Q: A tryptophan sits on the long final helix of this target, an ArsR-family DNA-binding transcriptional regulator. The target reads: MDNNSPELDTIFLAFADSTRRAVLRRLGDGPASVSDLAAPFDMALPPFMKHIRTLENAGLITTEKVGRVRTCELNPEKYAAVEDWLKEQRQQWASRYRKLDQLLKQLKEKDK

The starting minibinder reads: MSEKLKKAKELLEKSFKLIAEDKVDVEPLVKEFMEAVKELSAEEAVEAIKYNEELGEKYKVDEGMVEFFYYAFNNNLANILEKLEEKIKQ

Here is the predicted structure of the unmutated complex.
């Protein structure tokens, strides 16, 4: 049903890069500044800011700059939708595989 | 092992390795994997799914990543089911 999800790029952004995964996980605990988010990484600021811009462009976070401080916040509805979609994938496979067994039996009975 | 299944498994493991390294964008590789899965039979897809689960344990990646790769297998199986339903109606 949701086989060509419009969120595929969003899911890659959330899970294909460990820095972005860690940022999203930290923001699950509440808002944080870019400086606080960057602190645990051994990474220069320009490449770290690229990750932040990527997450913001995908709608997974929002940012606001007041003076010199840029604060990031998780978009909880968008992030929850990604998690729900992922859990659905394994369940959907199991359901479709059971249907395959049913259809193969029907095909054999139609042949006798 | 078929060349199609071998290619799909190679792309899948390469994706897991890069994800575990935490430093690279794997999107183009994962898209290539998704195209490769379209060519698999249902039996080949089951084998690839078992490998997907094994890779998740081997590389200790987030469960969400293992779940994500099911998307490709779901698309493959949906097409197979559609064709079977058409045959039954004939």
């Amino acid at each position: 049903m949701d086989n060509n999800s419009p969120e595929l790029d969003t899911i890659f952004l959330a899970f294909a890069d460990s820095t972005r995964r860690a940022v999203l996980r930290r923001l699950g605990d509440g808002p944080a500044s870019v400086s606080d988010l960057a602190a645990p990484f051994d990474m220069a600021l320009p490449p770290f800011m690229k990750h932040i811009r990527t997450l913001e462009n995908a709608g997974l976070i929002t940012t606001e700059k007041v003076g010199r401080v840029r604060t990031c916040e998780l978009n909880p509805e968008k992030y929850a939708a990604v998690e729900d979609w992922l859990k659905e994938q394994r369940q959907q496979w199991a359901s479709r595989y059971r249907k395959l067994d049913q259809l193969l039996k029907q095909l054999k009975e139609k042949d006798k | 092992m078929s060349e199609k299944l071998k290619k799909a498994k190679e792309l899948l493991e390469k994706s897991f390795k890069l994800i575990a390294e935490d430093k690279v964008d794997v999107e183009p590789l994962v898209k290539e994997f998704m195209e490769a899965v379209k060519e698999l039979s249902a039996e080949e897809a089951v084998e690839a799914i078992k490998y997907n689960e094994e890779l998740g344990e081997k590389y200790k990646v987030d469960e969400g990543m293992v779940e994500f790769f099911y998307y490709a297998f779901n698309n493959n199986l949906a097409n197979i089911l559609e064709k079977l339903e058409e045959k039954i109606k004939q």

What kind of evidence do we have?

A: Structures and outcomes alike are computed, so experiments might disagree.

Q: Is the binder replacement pair F68→L/L81→I something I'd regret ordering?

A: Probably; predicted binding gets far worse. In the binder's fourth helix, F68 touches target L8, I11, F12, W85 and L86, while leucine reaches only F12. I81 keeps its predecessor's contacts, so the lost ring is the likelier cause.

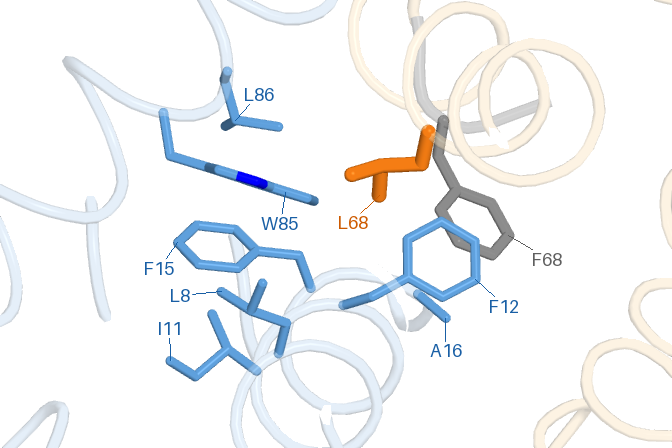
F68→L near target L8, I11, F12, W85 and L86, with the old side chain gray, the new one orange and target residues blue. Each close-up shows one of several predicted models, with close polar atoms joined by dashes; the text follows the consensus of the predictions, so the two can differ.

Q: Would you expect D62→S/F73→L to help this binder engage the target?

A: No, it should hinder engagement. Loop residue D62 rests against target F15, and F73 grazes target W93. Neither smaller replacement keeps a steady contact.

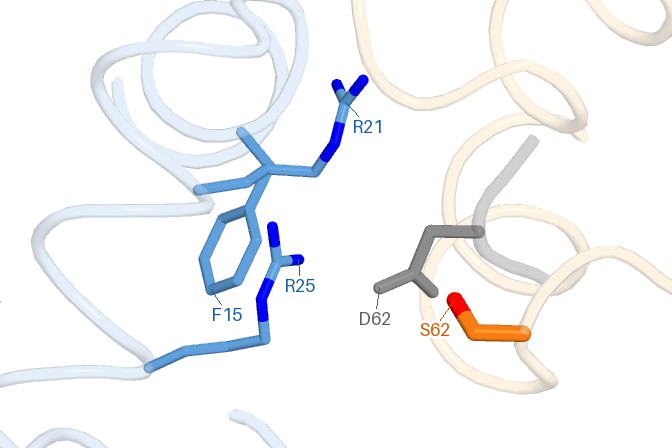
D62→S with target F15, R21 and R25.

Q: I need a binder at least as good as the running best. Does D22→S/E63→Y clear that bar?

A: No, it is predicted to fall far short. Binder D22 hydrogen-bonds to target S18, and E63 pairs with target R90. The variant cannot be placed reliably, so blaming those losses is tentative.

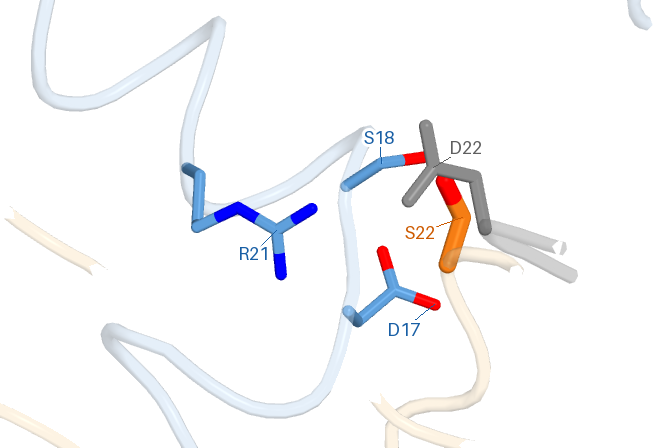
D22→S, laid onto the earlier pose, with target D17, S18 and R21.

Q: Would I regret ordering E67→S/A78→V?

A: Probably; modelled binding drops sharply, again without a trustworthy pose. In the fourth helix, E67 touches target L86 and pairs with R90, while A78 skims target R96. Serine cannot supply that charge, which may matter.

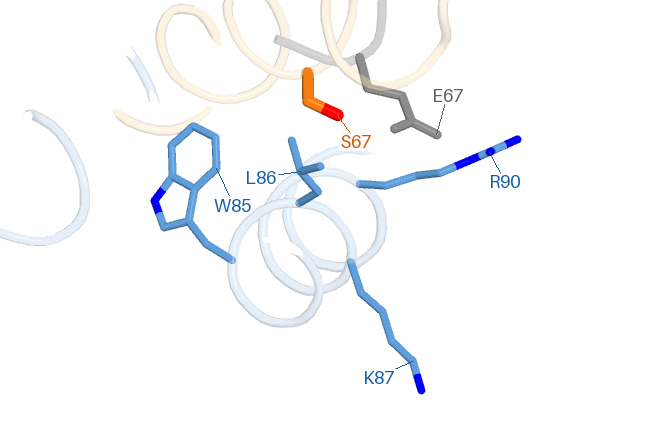
E67→S with target W85, L86, K87 and R90.

Q: Should Y70→K/L81→I help engagement?

A: No, predicted engagement is about the same. Binder Y70 touches target Q89, R90 and W93, while lysine keeps only W93. I81 trades target L100 for L103. The starting design remains the running best.

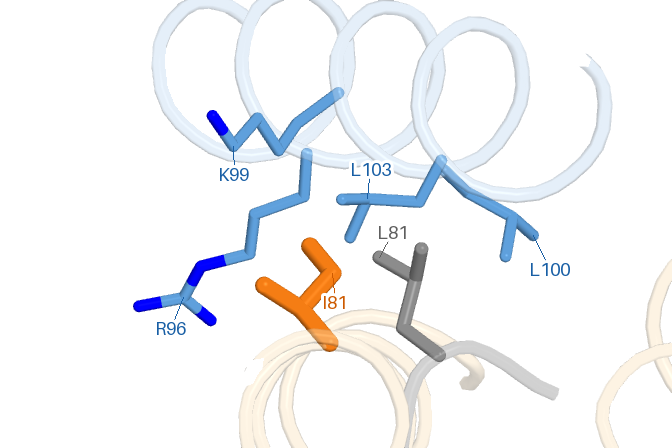
L81→I with target R96, K99, L100 and L103.

Q: Does E27→D/E53→M at least match the running best?

A: No, it is predicted to be far weaker. E27, in the binder's second helix, lies against target F12 near D9, and E53, in the third, pairs with target R90. With no dependable pose, the cause stays unclear.

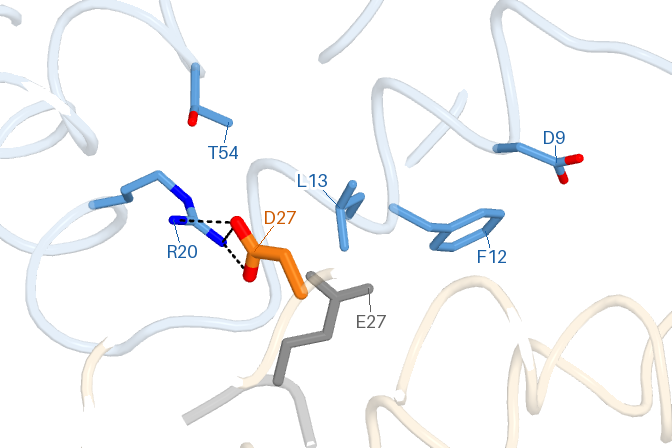
E27→D with target D9, F12, L13, R20 and T54.

Q: Is V26→A/G64→R an order I'd regret?

A: No, it improves predicted binding and becomes the running best. Binder G64 hardly reaches target L86, whereas arginine lies against it, hydrogen-bonds to target Y79 and pairs with E83. Position 26 trades side-chain contact with target A16 for a backbone hydrogen bond, perhaps because alanine allows a closer approach. Either could contribute.

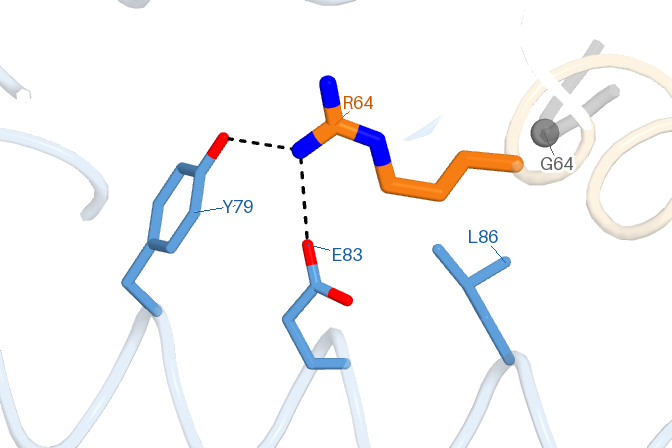
G64→R with target Y79, E83 and L86.

Q: Would you expect E53→Q/Y71→M to help?

A: No, it should hinder engagement badly. Binder Y71 now hydrogen-bonds to target D9 and the S5 backbone, and touches L8 and W85. Methionine, lacking the hydroxyl, meets only target L8 and F12. Q53 also gives up the salt bridge to target R90.

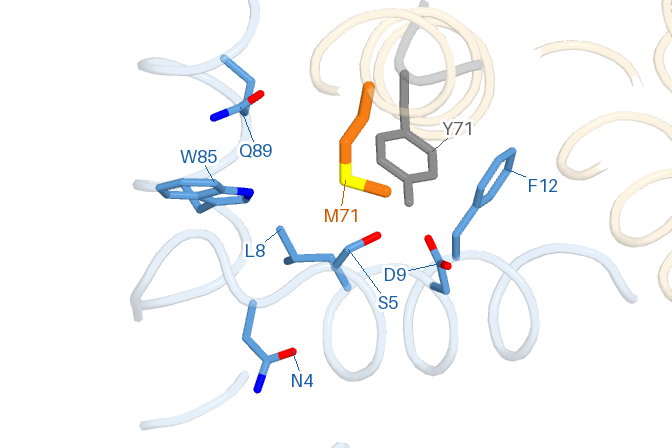
Y71→M with target S5, L8, D9, F12 and W85.

Q: Does A26→V/K87→E hold up against the running best?

A: No, it falls short in the prediction. Restoring valine removes the backbone bond to target A16, and binder D22 loses target R25. Near the binder's end, E87 loses lysine's contact with target L107.

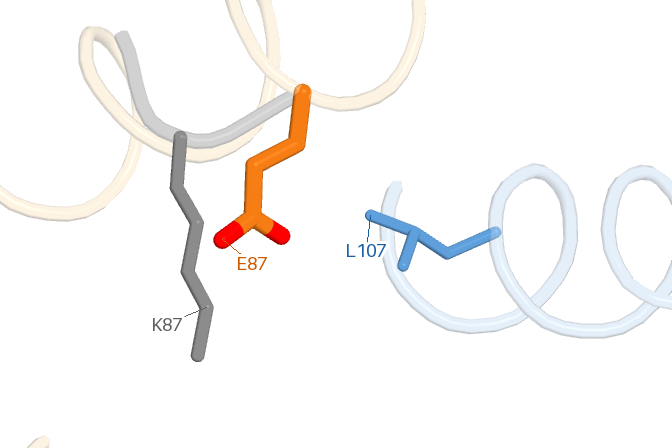
K87→E with target L107.

Q: Would I be sorry to order A45→T/R64→E?

A: Probably; predicted binding gets much worse, and the pose shifts. Binder E64 leaves target Y79, E83 and L86 for R21 and R25, plausibly repelled by E83, and binder D22 loses both those arginines. T45 loses alanine's faint contact with target W93.

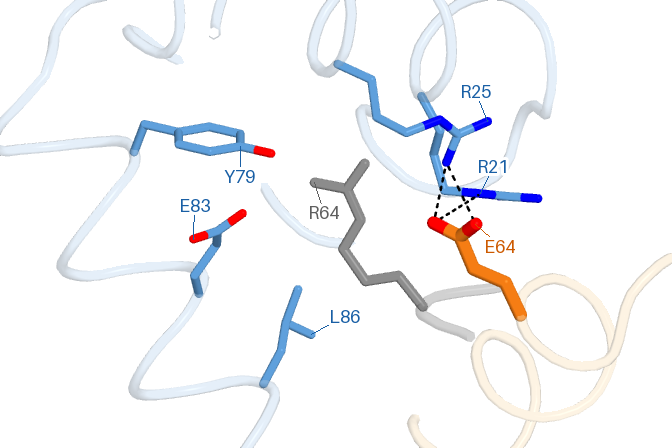
R64→E with target R21, R25, Y79, E83 and L86.

Q: Is V24→G/L81→I likely to help engagement?

A: Yes, it should help, and both replacements carry forward. Loop residue G24 adds a backbone-to-backbone hydrogen bond with target S18, perhaps through glycine's flexibility. I81 touches the same target residues as leucine, which points toward the loop without proving it.

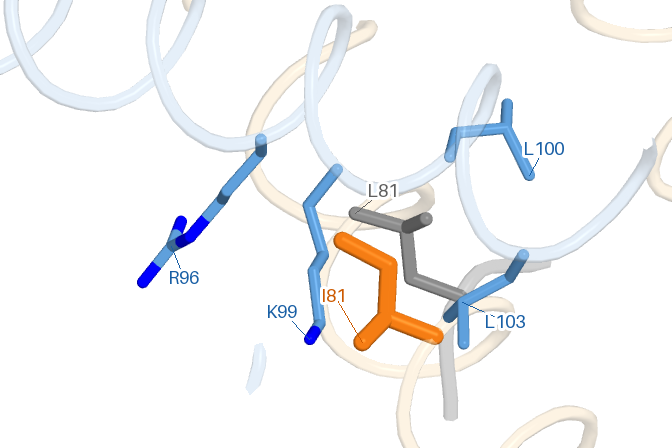
L81→I with target R96, K99, L100 and L103.

Q: Does E53→R/F68→L clear the bar set by the running best?

A: No, it is predicted to bind less well. Binder L68 keeps target F12 and L86 but loses I11 and F15, suggesting again that leucine underfills this hydrophobic patch. E53 only brushes target W93, and R53 finds no steady partner.

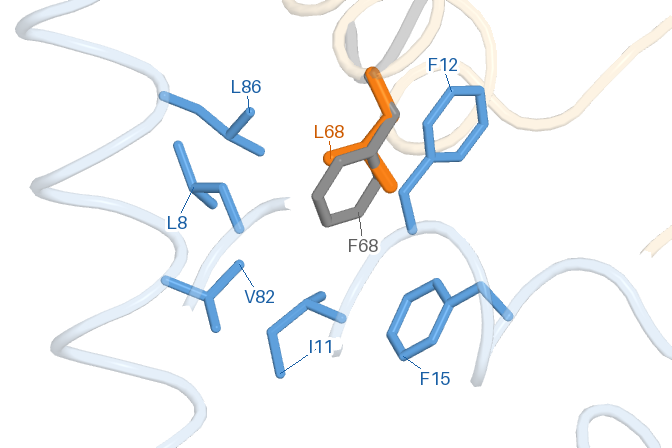
F68→L with target I11, F12, F15 and L86.

Q: Would I regret ordering F69→L/E82→M?

A: Probably; computed binding is far worse. Binder F69 sits against target F12, which leucine scarcely reaches. Position 82 has no steady contact either way, so the missing ring is the likelier explanation.

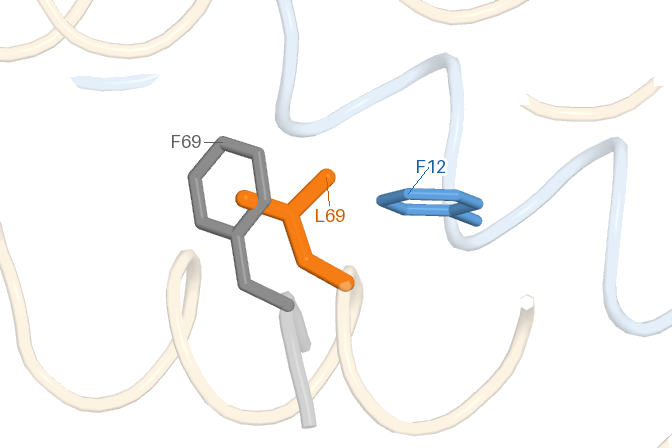
F69→L with target F12.

Q: Do you expect K23→R/F68→Q to help?

A: No, it should hinder engagement. Loop position 23 grazes target S18 either way. Binder Q68 loses target I11 and F15, and its polar amide probably suits that greasy surface poorly.

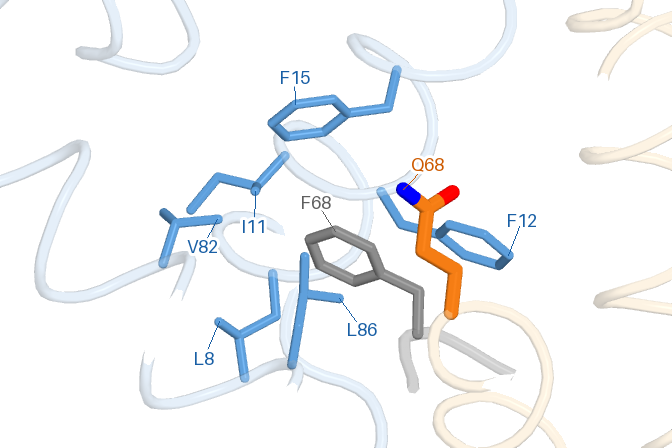
F68→Q with target I11, F12, F15 and L86.

Q: Is M65→R/I81→M at least as good as the running best?

A: No, the prediction puts it far below. Binder M65 lies against target F12 and F15, whereas arginine loses both and brings positive charge near target R21. M81 keeps isoleucine's contacts, so position 65 looks responsible.

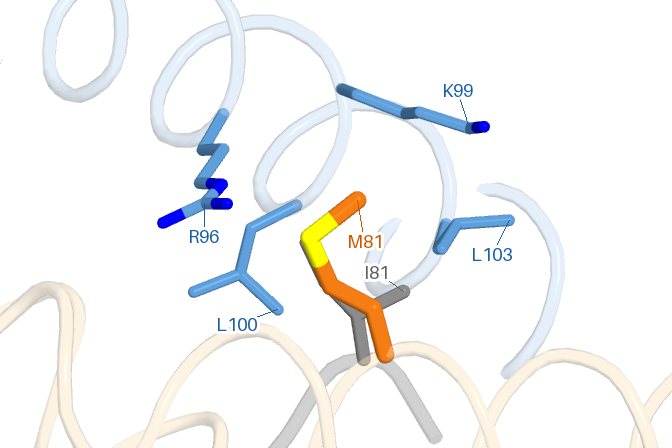
I81→M with target R96, K99, L100 and L103.

Q: Is M34→V/N79→T something I'd regret ordering?

A: Probably; predicted binding falls steeply. From the second helix, M34 reaches target F12 and L13, and valine seems too short to do so. T79 loses asparagine's slight contact with target N3.

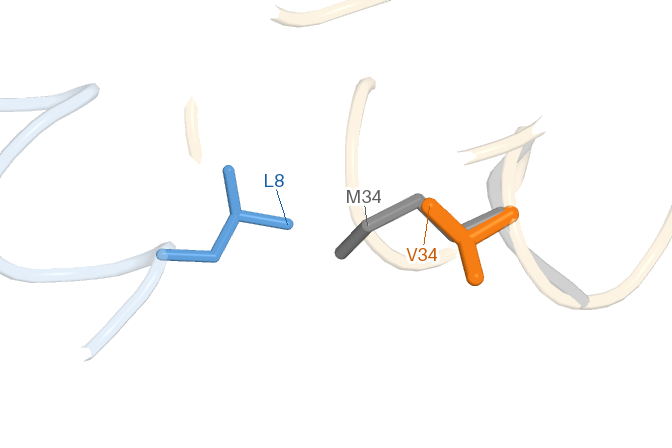
M34→V with target L8, the old binder laid onto the new pose.

Q: Would E27→Q/E67→Y help the binder engage?

A: No, it should be a large hindrance. Binder Q27 reduces a salt bridge with target R20 to a hydrogen bond. Y67 still touches target L86 but cannot pair with R90's charge. Both arginines lose an acidic partner, a plausible cause.

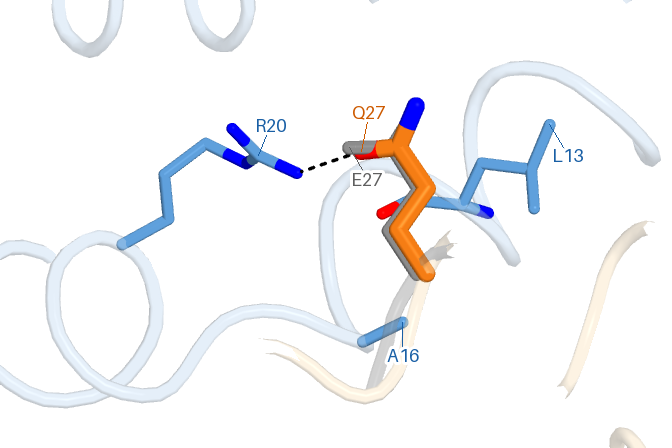
E27→Q with target L13, A16 and R20.

Q: Does E53→R/Y70→K measure up to the running best?

A: Yes, it is predicted to surpass it, and both replacements are kept. Binder R53 now lies against target Y97 and hydrogen-bonds to it. K70 keeps target W93 but loses R90, while binder F73 settles against W93. Each replacement appeared in an earlier step without a gain, so the effect may depend on context.

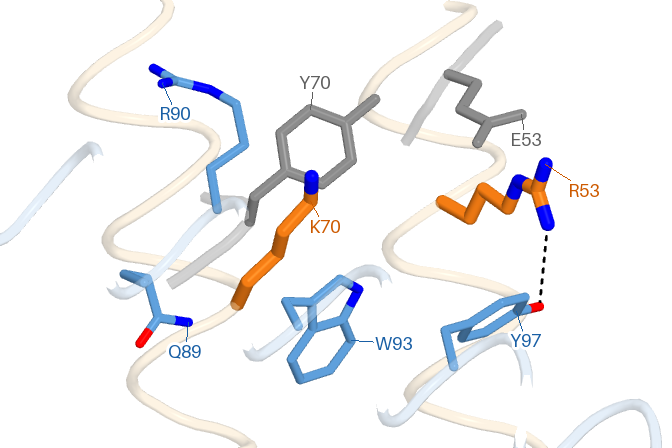
Y70→K/E53→R with target Q89, R90, W93 and Y97.

Q: Which design is best overall?

A: The one carrying V24→G/V26→A/E53→R/G64→R/Y70→K/L81→I. It is predicted to bind far better than the start, with a confidently modelled interface: MSEKLKKAKELLEKSFKLIAEDKGDAEPLVKEFMEAVKELSAEEAVEAIKYNRELGEKYKVDERMVEFFKYAFNNNLANIIEKLEEKIKQ

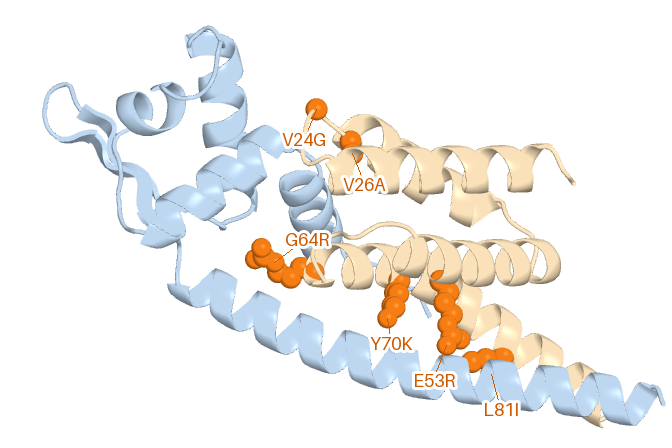
The final complex, target pale blue and binder pale orange, with side chains that differ from the start as orange spheres.

Q: What does this target want from a binder?

A: The predictions favor hydrophobic cover around target F12: phenylalanines at binder 68 and 69, and methionines at 34 and 65. They favor tyrosine at binder 71 for the target's N-terminal stretch, and acids at 22, 27 and 67 facing target R21/R25, R20 and R90. Small residues at binder 24 and 26 accompany backbone bonds to target S18 and A16, and arginines at 53 and 64 reach target Y97 and the F15/L86 surface. Binder I49, F73, L77, I81, L84 and I88 line the target's final helix from W93 to L107.

They disfavor shrinking the residues around target F12, neutralizing the acids at binder 22, 27 and 67, and placing positive charge at 65 or negative charge at 64. Since replacements come in pairs throughout, each single-position preference is an inference.